# Mutating a helical minibinder against a bacterial CTP pyrophosphohydrolase

The starting design was a 66-residue, three-helix minibinder modelled against a bacterial CTP pyrophosphohydrolase.

Target sequence: MIFVALAILEQDGRFLMQLRDDIPTILYPGVWGLFGGHLEAGESPEIGLKRELKEEINYEAPSLRYFRSYNDDNLSRYLYHVPLTVELEKLVQTEGQDLALLPPDAIRQGEYYSQKINQTRPLGKIHRQILLDFIELEL

Starting binder sequence: QVRLTPEEREQIEQAFLAVVEAAAARGNEAALRRYRRKLAEAFARSRHIPNPDDRLAASYFYMFVK

The predicted pose of the binder on its target:
Amino acid sequence: MIFVALAILEQDGRFLMQLRDDIPTILYPGVWGLFGGHLEAGESPEIGLKRELKEEINYEAPSLRYFRSYNDDNLSRYLYHVPLTVELEKLVQTEGQDLALLPPDAIRQGEYYSQKINQTRPLGKIHRQILLDFIELEL
Amino acid sequence: QVRLTPEEREQIEQAFLAVVEAAAARGNEAALRRYRRKLAEAFARSRHIPNPDDRLAASYFYMFVK
């Protein structure tokens, strides 16, 4: 069983997402996805998510609020709402091609324009559905 | 028992190399350290798997799934 913690990073009703590297041999290349990752051995979801946010974008999350868990055969995803309290210019991206704050209409459309690569790219299906669920239940 | 084709094995190995190479090309030392640590952890978590192809596939999953 693999455990993952993911952030619904939100600022003024918009959601921070990463455009994954467009490397054909990785999983889900070149799609918009959420920040987060695997929990290390003995790591709580809250501690793991804070570690991942610091590593991926150099963000010190001020608070985390549990939203929901999503479970597959060998994968459990813990989802947290995380307020984004800084401007995008303060973030330092360490992986991926771009980051952006996506409005709810982009989540519903399932794609968004990346300024860094001058292309429109889809959202990952599972992460899109998680955000649609959040919008429906919490906004 | 062979569980991966040569092409599948190559894809997995190239994925591990490609993320490191992309970080290096960007001059991103923090990303390089992160990917190397994640790769080491993925192999450590998979070392109990006896079949080498199953071990490689599990390491790939640990490395890239969200």

Helix 1 of the binder lay along the target loop from D21 to L27. Helix 2 faced an acidic stretch of the target that included E40, E55, E56 and E95. Aromatic side chains on helix 3 rested on target I2, I26, L27 and H38, and the binder's last residue, K66, reached target L6 and G36.

All structures and outcomes here were computed, and none was checked by experiment. Each candidate was made from, and compared with, the best design at that point, called the template. Mutations always refer to the binder.

## Candidate 1: E41R

E41, on helix 2, lay against target E40, pairing like charges. With arginine there, the modelled interface improved, and this candidate became the template.

R41 formed salt bridges with target E40 and E55, although it sat near the positive R51. Binder R37 gave up its own bridge to E40. Turning repulsion into attraction at an acidic patch probably explained the gain.

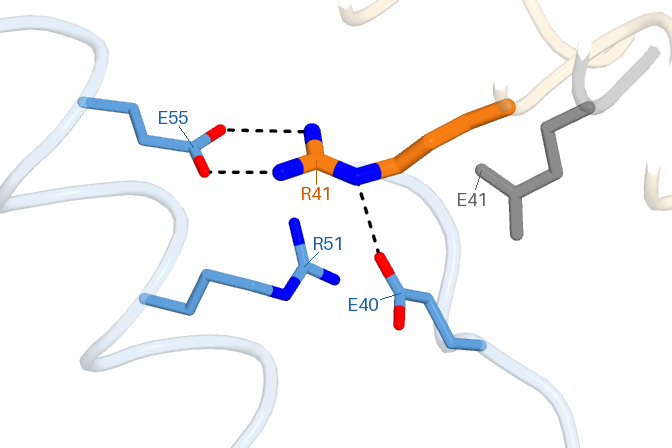
E41R is shown with the old side chain in gray, the new one in orange, and target E40, R51 and E55 in blue. Dashes in these pictures mark polar contacts in a single prediction; the text goes by what most predictions agree on, which may be fewer bonds.

## Candidate 2: A15S

A15, on helix 1, packed against target T25. Serine was predicted to be harmless but no better, so the template stayed. S15 kept the same contact, suggesting that its small hydroxyl fitted without adding anything useful.

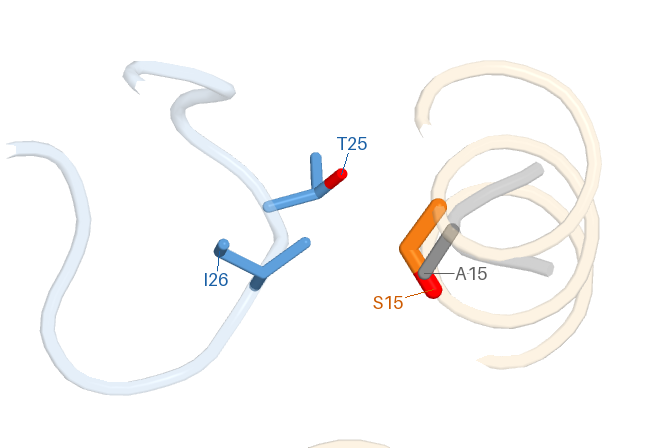
A15S is shown beside target T25 and I26.

## Candidate 3: A15M/K66A

A15 rested on target T25. K66 packed on target L6 and G36, formed salt bridges with E56 and E95, and hydrogen-bonded to G36's backbone and, through its own backbone, to R77 and H127. The double mutant was predicted to bind far worse and was dropped.

No reliable binding pose emerged. Removing the lysine's reach and charge was a plausible cause, but methionine might also have crowded T25.

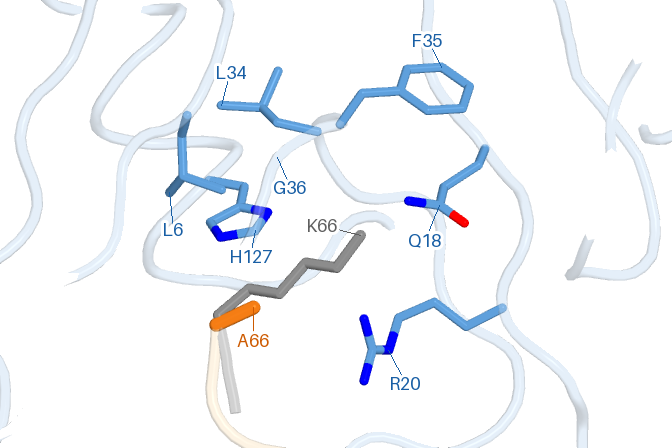
K66A is shown among target L6, Q18, R20, L34, F35, G36 and H127.

## Candidate 4: R26S/K66H

R26, on helix 1, formed a salt bridge with target D21, while K66 held its network around target G36, E56 and E95. Predicted binding was far weaker, and the template was retained.

Again the binder could not be placed with confidence. Histidine is shorter than lysine and mostly neutral, so it probably could not replace those salt bridges. The simultaneous loss of R26 left the cause uncertain.

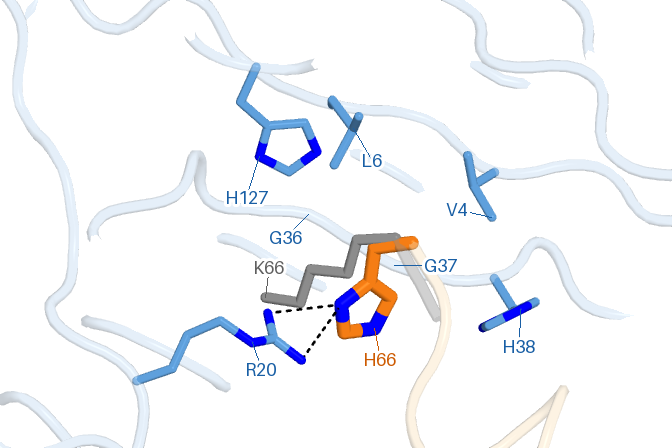
K66H is shown among target V4, L6, R20, G36, G37, H38 and H127.

## Candidate 5: F61L/F64W

On helix 3, F61 packed on target I2 and L27. F64 packed on target I26 and L27, and its backbone hydrogen-bonded to R20. The modelled interface was essentially unchanged, and neither mutation was kept.

L61 only grazed target T25. W64 kept the backbone bond and spread over target D21, I23 and I26, while binder R26 lost its bridge to D21. Gains and losses may have cancelled.

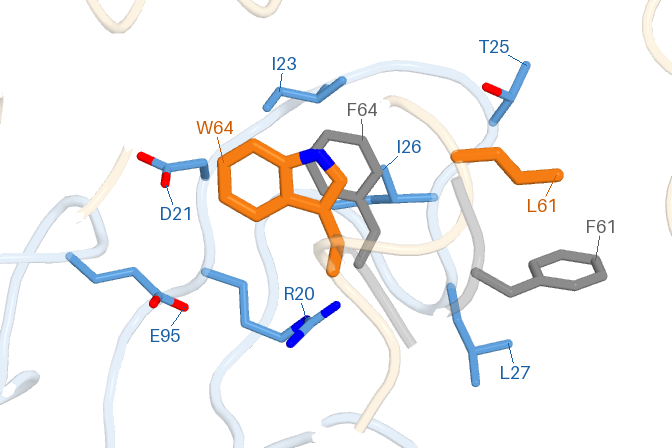
F64W and F61L are shown with target R20, D21, I23, T25, I26, L27 and E95.

## Candidate 6: A15V/R45A

A15 sat on target T25, and R45, on helix 2, only brushed target H38, L39 and E40. This candidate was expected to be a much weaker binder and was set aside.

Neither new residue held a steady contact. Binder A18 and A31 also came off target I23 and T94, and Y60 lost its hydrogen bond to T25. Branched valine may have disturbed the seating of helix 1, or R45's charge may have mattered more than its light contacts implied.

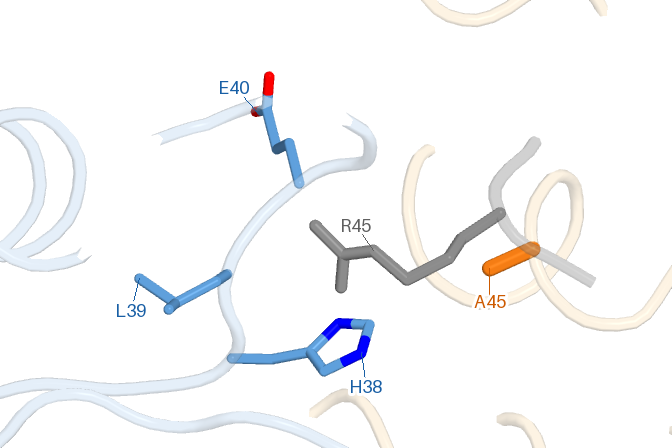
R45A is shown near target H38, L39 and E40.

## Candidate 7: A18G/R34H

A18, on helix 1, packed on target I23. R34, on helix 2, formed salt bridges with target E52, E55, E56 and E95 and also lay against T94. Together the mutations were predicted to be helpful, and both entered the template.

G18 scarcely reached I23. H34 packed on target E55 and T94 and hydrogen-bonded to E95. Improvement despite lost salt bridges hinted that a compact polar ring suited this site, though the contribution of A18G could not be separated.

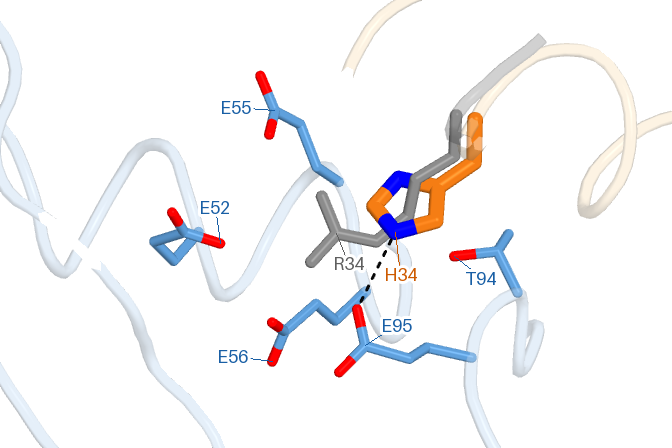
R34H is shown with target E52, E55, E56, T94 and E95.

## Candidate 8: A31R/Y35K

On helix 2, A31 packed on target T94, while Y35 hydrogen-bonded to target D21 and packed on E95. The modelled interface deteriorated sharply, so the template stood.

The new contacts looked attractive: R31 hydrogen-bonded to the backbone of target G96, and K35 formed salt bridges with D21 and E95. However, binder Y60 lost contacts with target I26 and L27. Added charge pairs apparently could not make up for a disturbed fit.

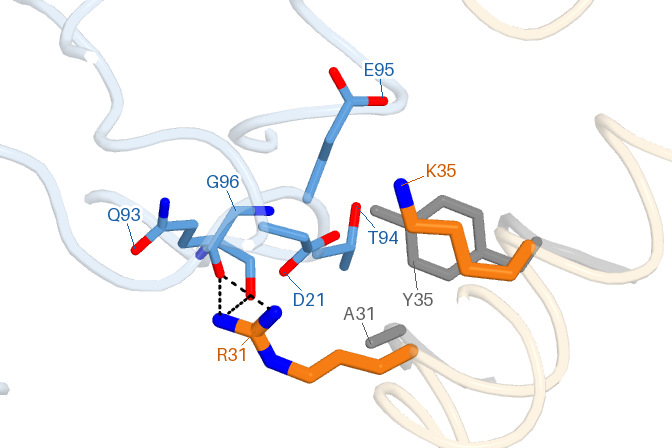
Y35K and A31R are shown with target D21, Q93, T94, E95 and G96.

## Candidate 9: Y60Q

Y60, on helix 3, packed across target T25, I26 and L27 and hydrogen-bonded to the backbone of T25 and L27. Glutamine was predicted to be harmful and was not adopted.

Q60 retained only packing on L27, and binder F61 and V65 lost their hold on that leucine. Tyrosine probably suited this loop because its ring covers nonpolar surface while its hydroxyl reaches the backbone.

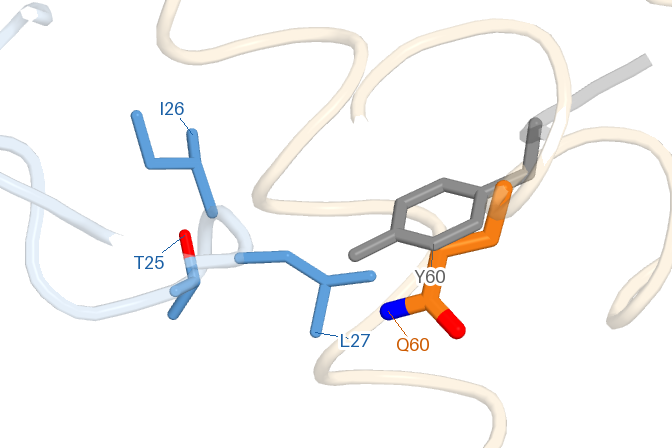
Y60Q is shown against target T25, I26 and L27.

## Candidate 10: A31L

A31 rested its methyl group on target T94. With leucine in its place, predicted binding was much weaker, and alanine stayed.

L31 touched both target T94 and E95, but elsewhere binder Q11 and Y60 lost contacts with target T25 and I26. The extra bulk probably acted as a wedge, loosening another part of the interface.

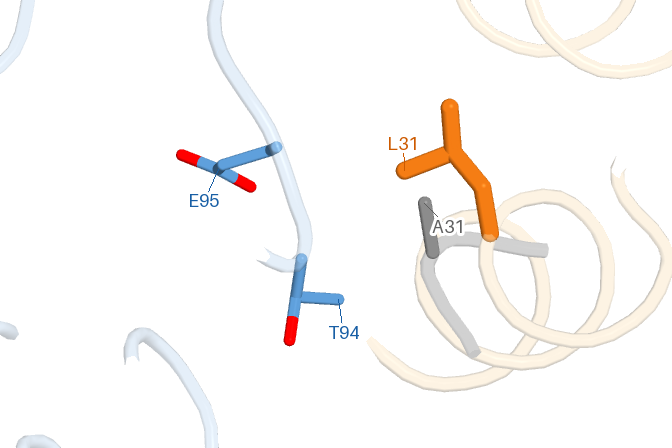
A31L is shown beside target T94 and E95.

## Candidate 11: Q14P/Y35F

Q14, on helix 1, lightly touched target T25, and Y35 engaged target D21 and E95. The pair was predicted to be very harmful and was discarded.

P14 packed on T25, but F35, lacking the hydroxyl that had bonded to D21, made no lasting contact. Binder V19 and Y60 also lost contacts along the target's I23 to L27 stretch. Proline tends to distort helices, so either mutation could have been responsible.

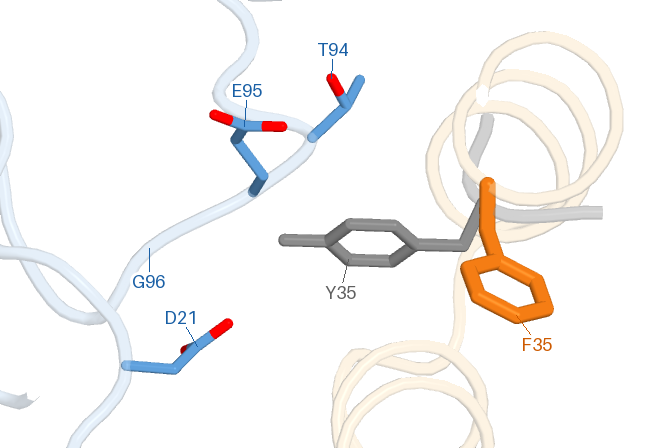
Y35F is shown with target D21, T94, E95 and G96.

## Candidate 12: A31L/R41F

A31 packed on target T94, and R41 formed salt bridges with target E40 and E55. This combination was predicted to bind much worse and was not carried forward.

The binder shifted, putting F41 on target I2 and H38 and pulling binder Q11 and A15 off T25. L31 still touched T94. Since A31L alone had already caused a large predicted loss, the effect of phenylalanine remained unclear.

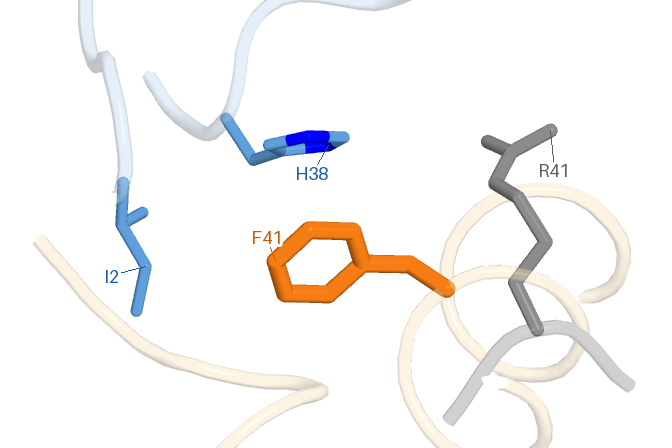
R41F is shown near target I2 and H38, with the old binder laid onto the new pose.

## Candidate 13: Q14S

Q14 made only glancing contact with target T25. Serine left predicted binding about the same, and the template was unchanged. S14 touched T25 just as lightly, as might be expected at the edge of an interface.

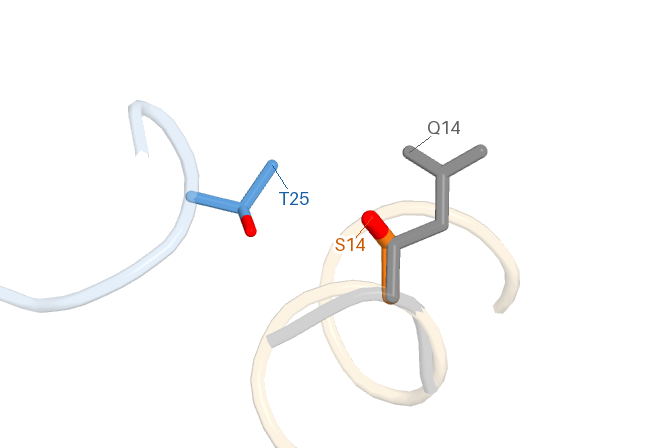
Q14S is shown near target T25.

## Candidate 14: F61H/V65L

F61 packed on target I2 and L27, and V65, just past helix 3, packed on target L27 and L75. The candidate was expected to be a stronger binder and became the new template.

H61 kept only the I2 contact, while L65 retained both of valine's partners. Elsewhere, binder H34 packed on target E95, and R45 gained a salt bridge with E40 and a hydrogen bond to L39's backbone. Leucine may have filled its nonpolar site better, but neither mutation was tested alone.

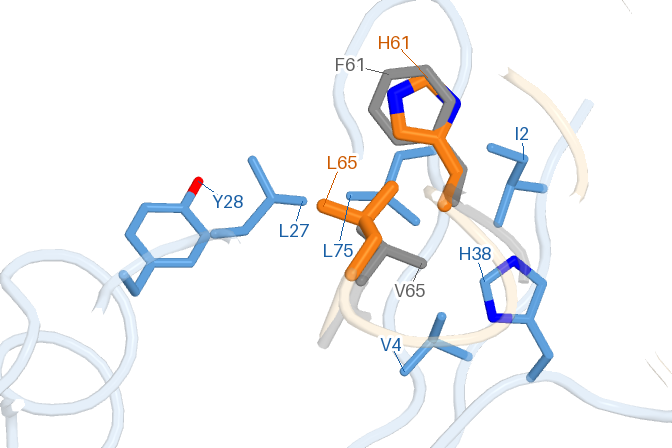
V65L and F61H are shown with target I2, V4, L27, Y28, H38 and L75.

## Candidate 15: R41M

In this template, R41 formed a salt bridge with target E55 and lay near R51. The methionine variant was predicted to bind worse, so arginine remained.

M41 hardly touched target E40, and binder H34 lost its packing on E55 and E95. Methionine is long but uncharged, which supported the idea that positive charge was what helped here.

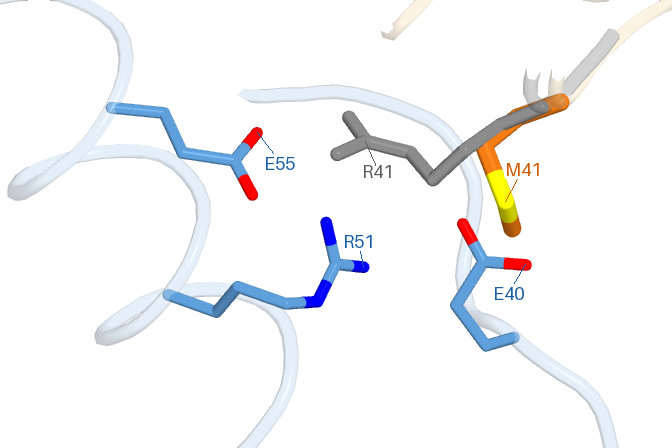
R41M is shown with target E40, R51 and E55.

## Candidate 16: H34S

H34 packed on target E55, T94 and E95 and hydrogen-bonded to E95. With serine, the modelled interface deteriorated severely, and the mutation was rejected.

No dependable pose was found. Arginine and histidine had both spanned the gap between E55 and E95, and serine was probably too short to do so.

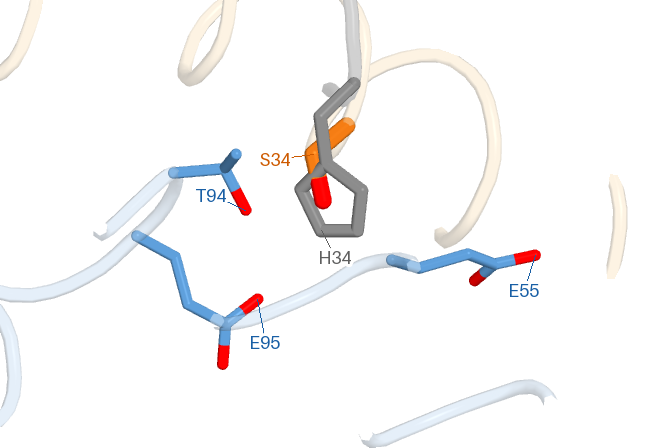
H34S is shown with target E55, T94 and E95.

## Candidate 17: V19M/N28T

V19, on helix 1, packed on target I23. N28, in the following loop, hydrogen-bonded to the backbone of target Q93. Predicted binding fell a long way, and the template was kept.

M19 reached target I23 and I26, but T28 had no stable partner, and binder R45 and Y62 lost their interactions with target E40. Either the missing loop hydrogen bond or methionine's bulk could have unsettled the fit.

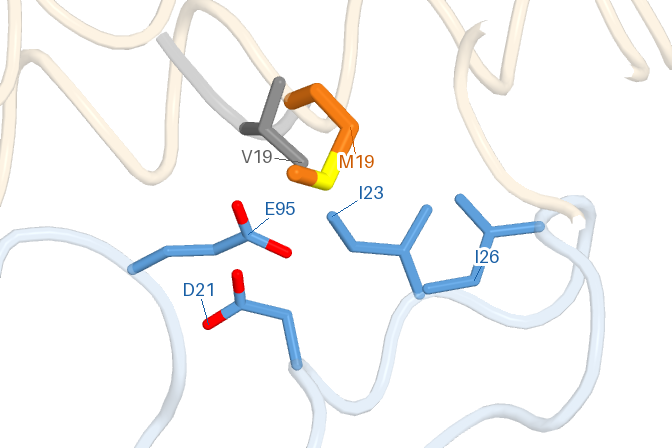
V19M is shown with target D21, I23, I26 and E95.

## Candidate 18: R26W/A31G

R26 formed a salt bridge with target D21, and A31 packed on target T94. This candidate was expected to be a far weaker binder and did not replace the template.

W26 made no consistent contact, G31 barely met T94, and binder Q11 and A15 came away from target T25. The lost charge pair and the flexibility of glycine within a helix were both plausible causes.

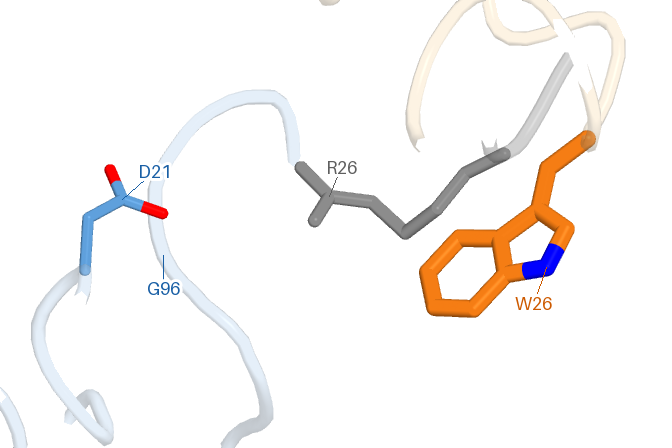
R26W is shown with target D21 and G96.

## The final design

The best design was candidate 14, which carried A18G, R34H, E41R, F61H and V65L. It was predicted to bind far better than the starting design, and its interface was modelled with confidence.

Final binder sequence: QVRLTPEEREQIEQAFLGVVEAAAARGNEAALRHYRRKLARAFARSRHIPNPDDRLAASYHYMFLK

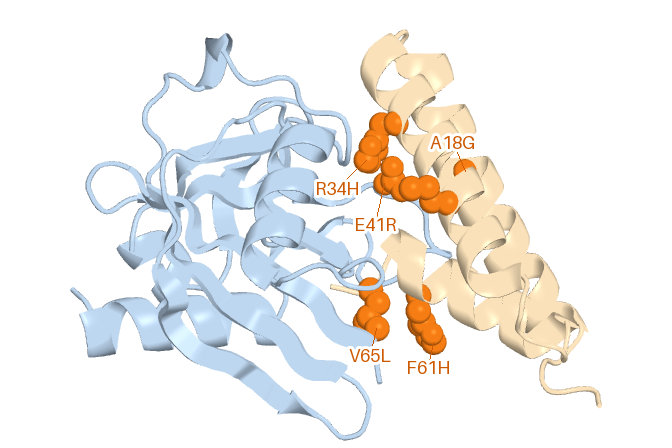
The final complex is shown with the target in pale blue, the binder in pale orange, and the side chains that differ from the start as orange spheres.

## What this target wants from a binder

Against the target's acidic face, the predictions favored well-placed charged and polar groups. At binder position 41, arginine reaching target E55 did better than glutamate or methionine. Position 34 needed a side chain able to span target E55 and E95, and histidine did so in the best design.

Along the target's I23 to L27 loop, the predictions favored tyrosine at binder position 60, combining packing with backbone hydrogen bonds. An aromatic ring at 64 and leucine at 65 covered neighboring nonpolar surface, with leucine arriving alongside H61. Small residues suited the close approaches: alanine or serine at 15 against target T25, and alanine at 31 against target T94.

The predictions also leaned toward keeping binder K66, R26, N28, Y35 and R45, although each was only changed together with another residue. They argued against bulk at 31, a very short side chain at 34, and loss of the positive charge at 41 or the tyrosine at 60. New local contacts often accompanied weaker predicted binding when the binder's hold on target T25 and I26 slipped.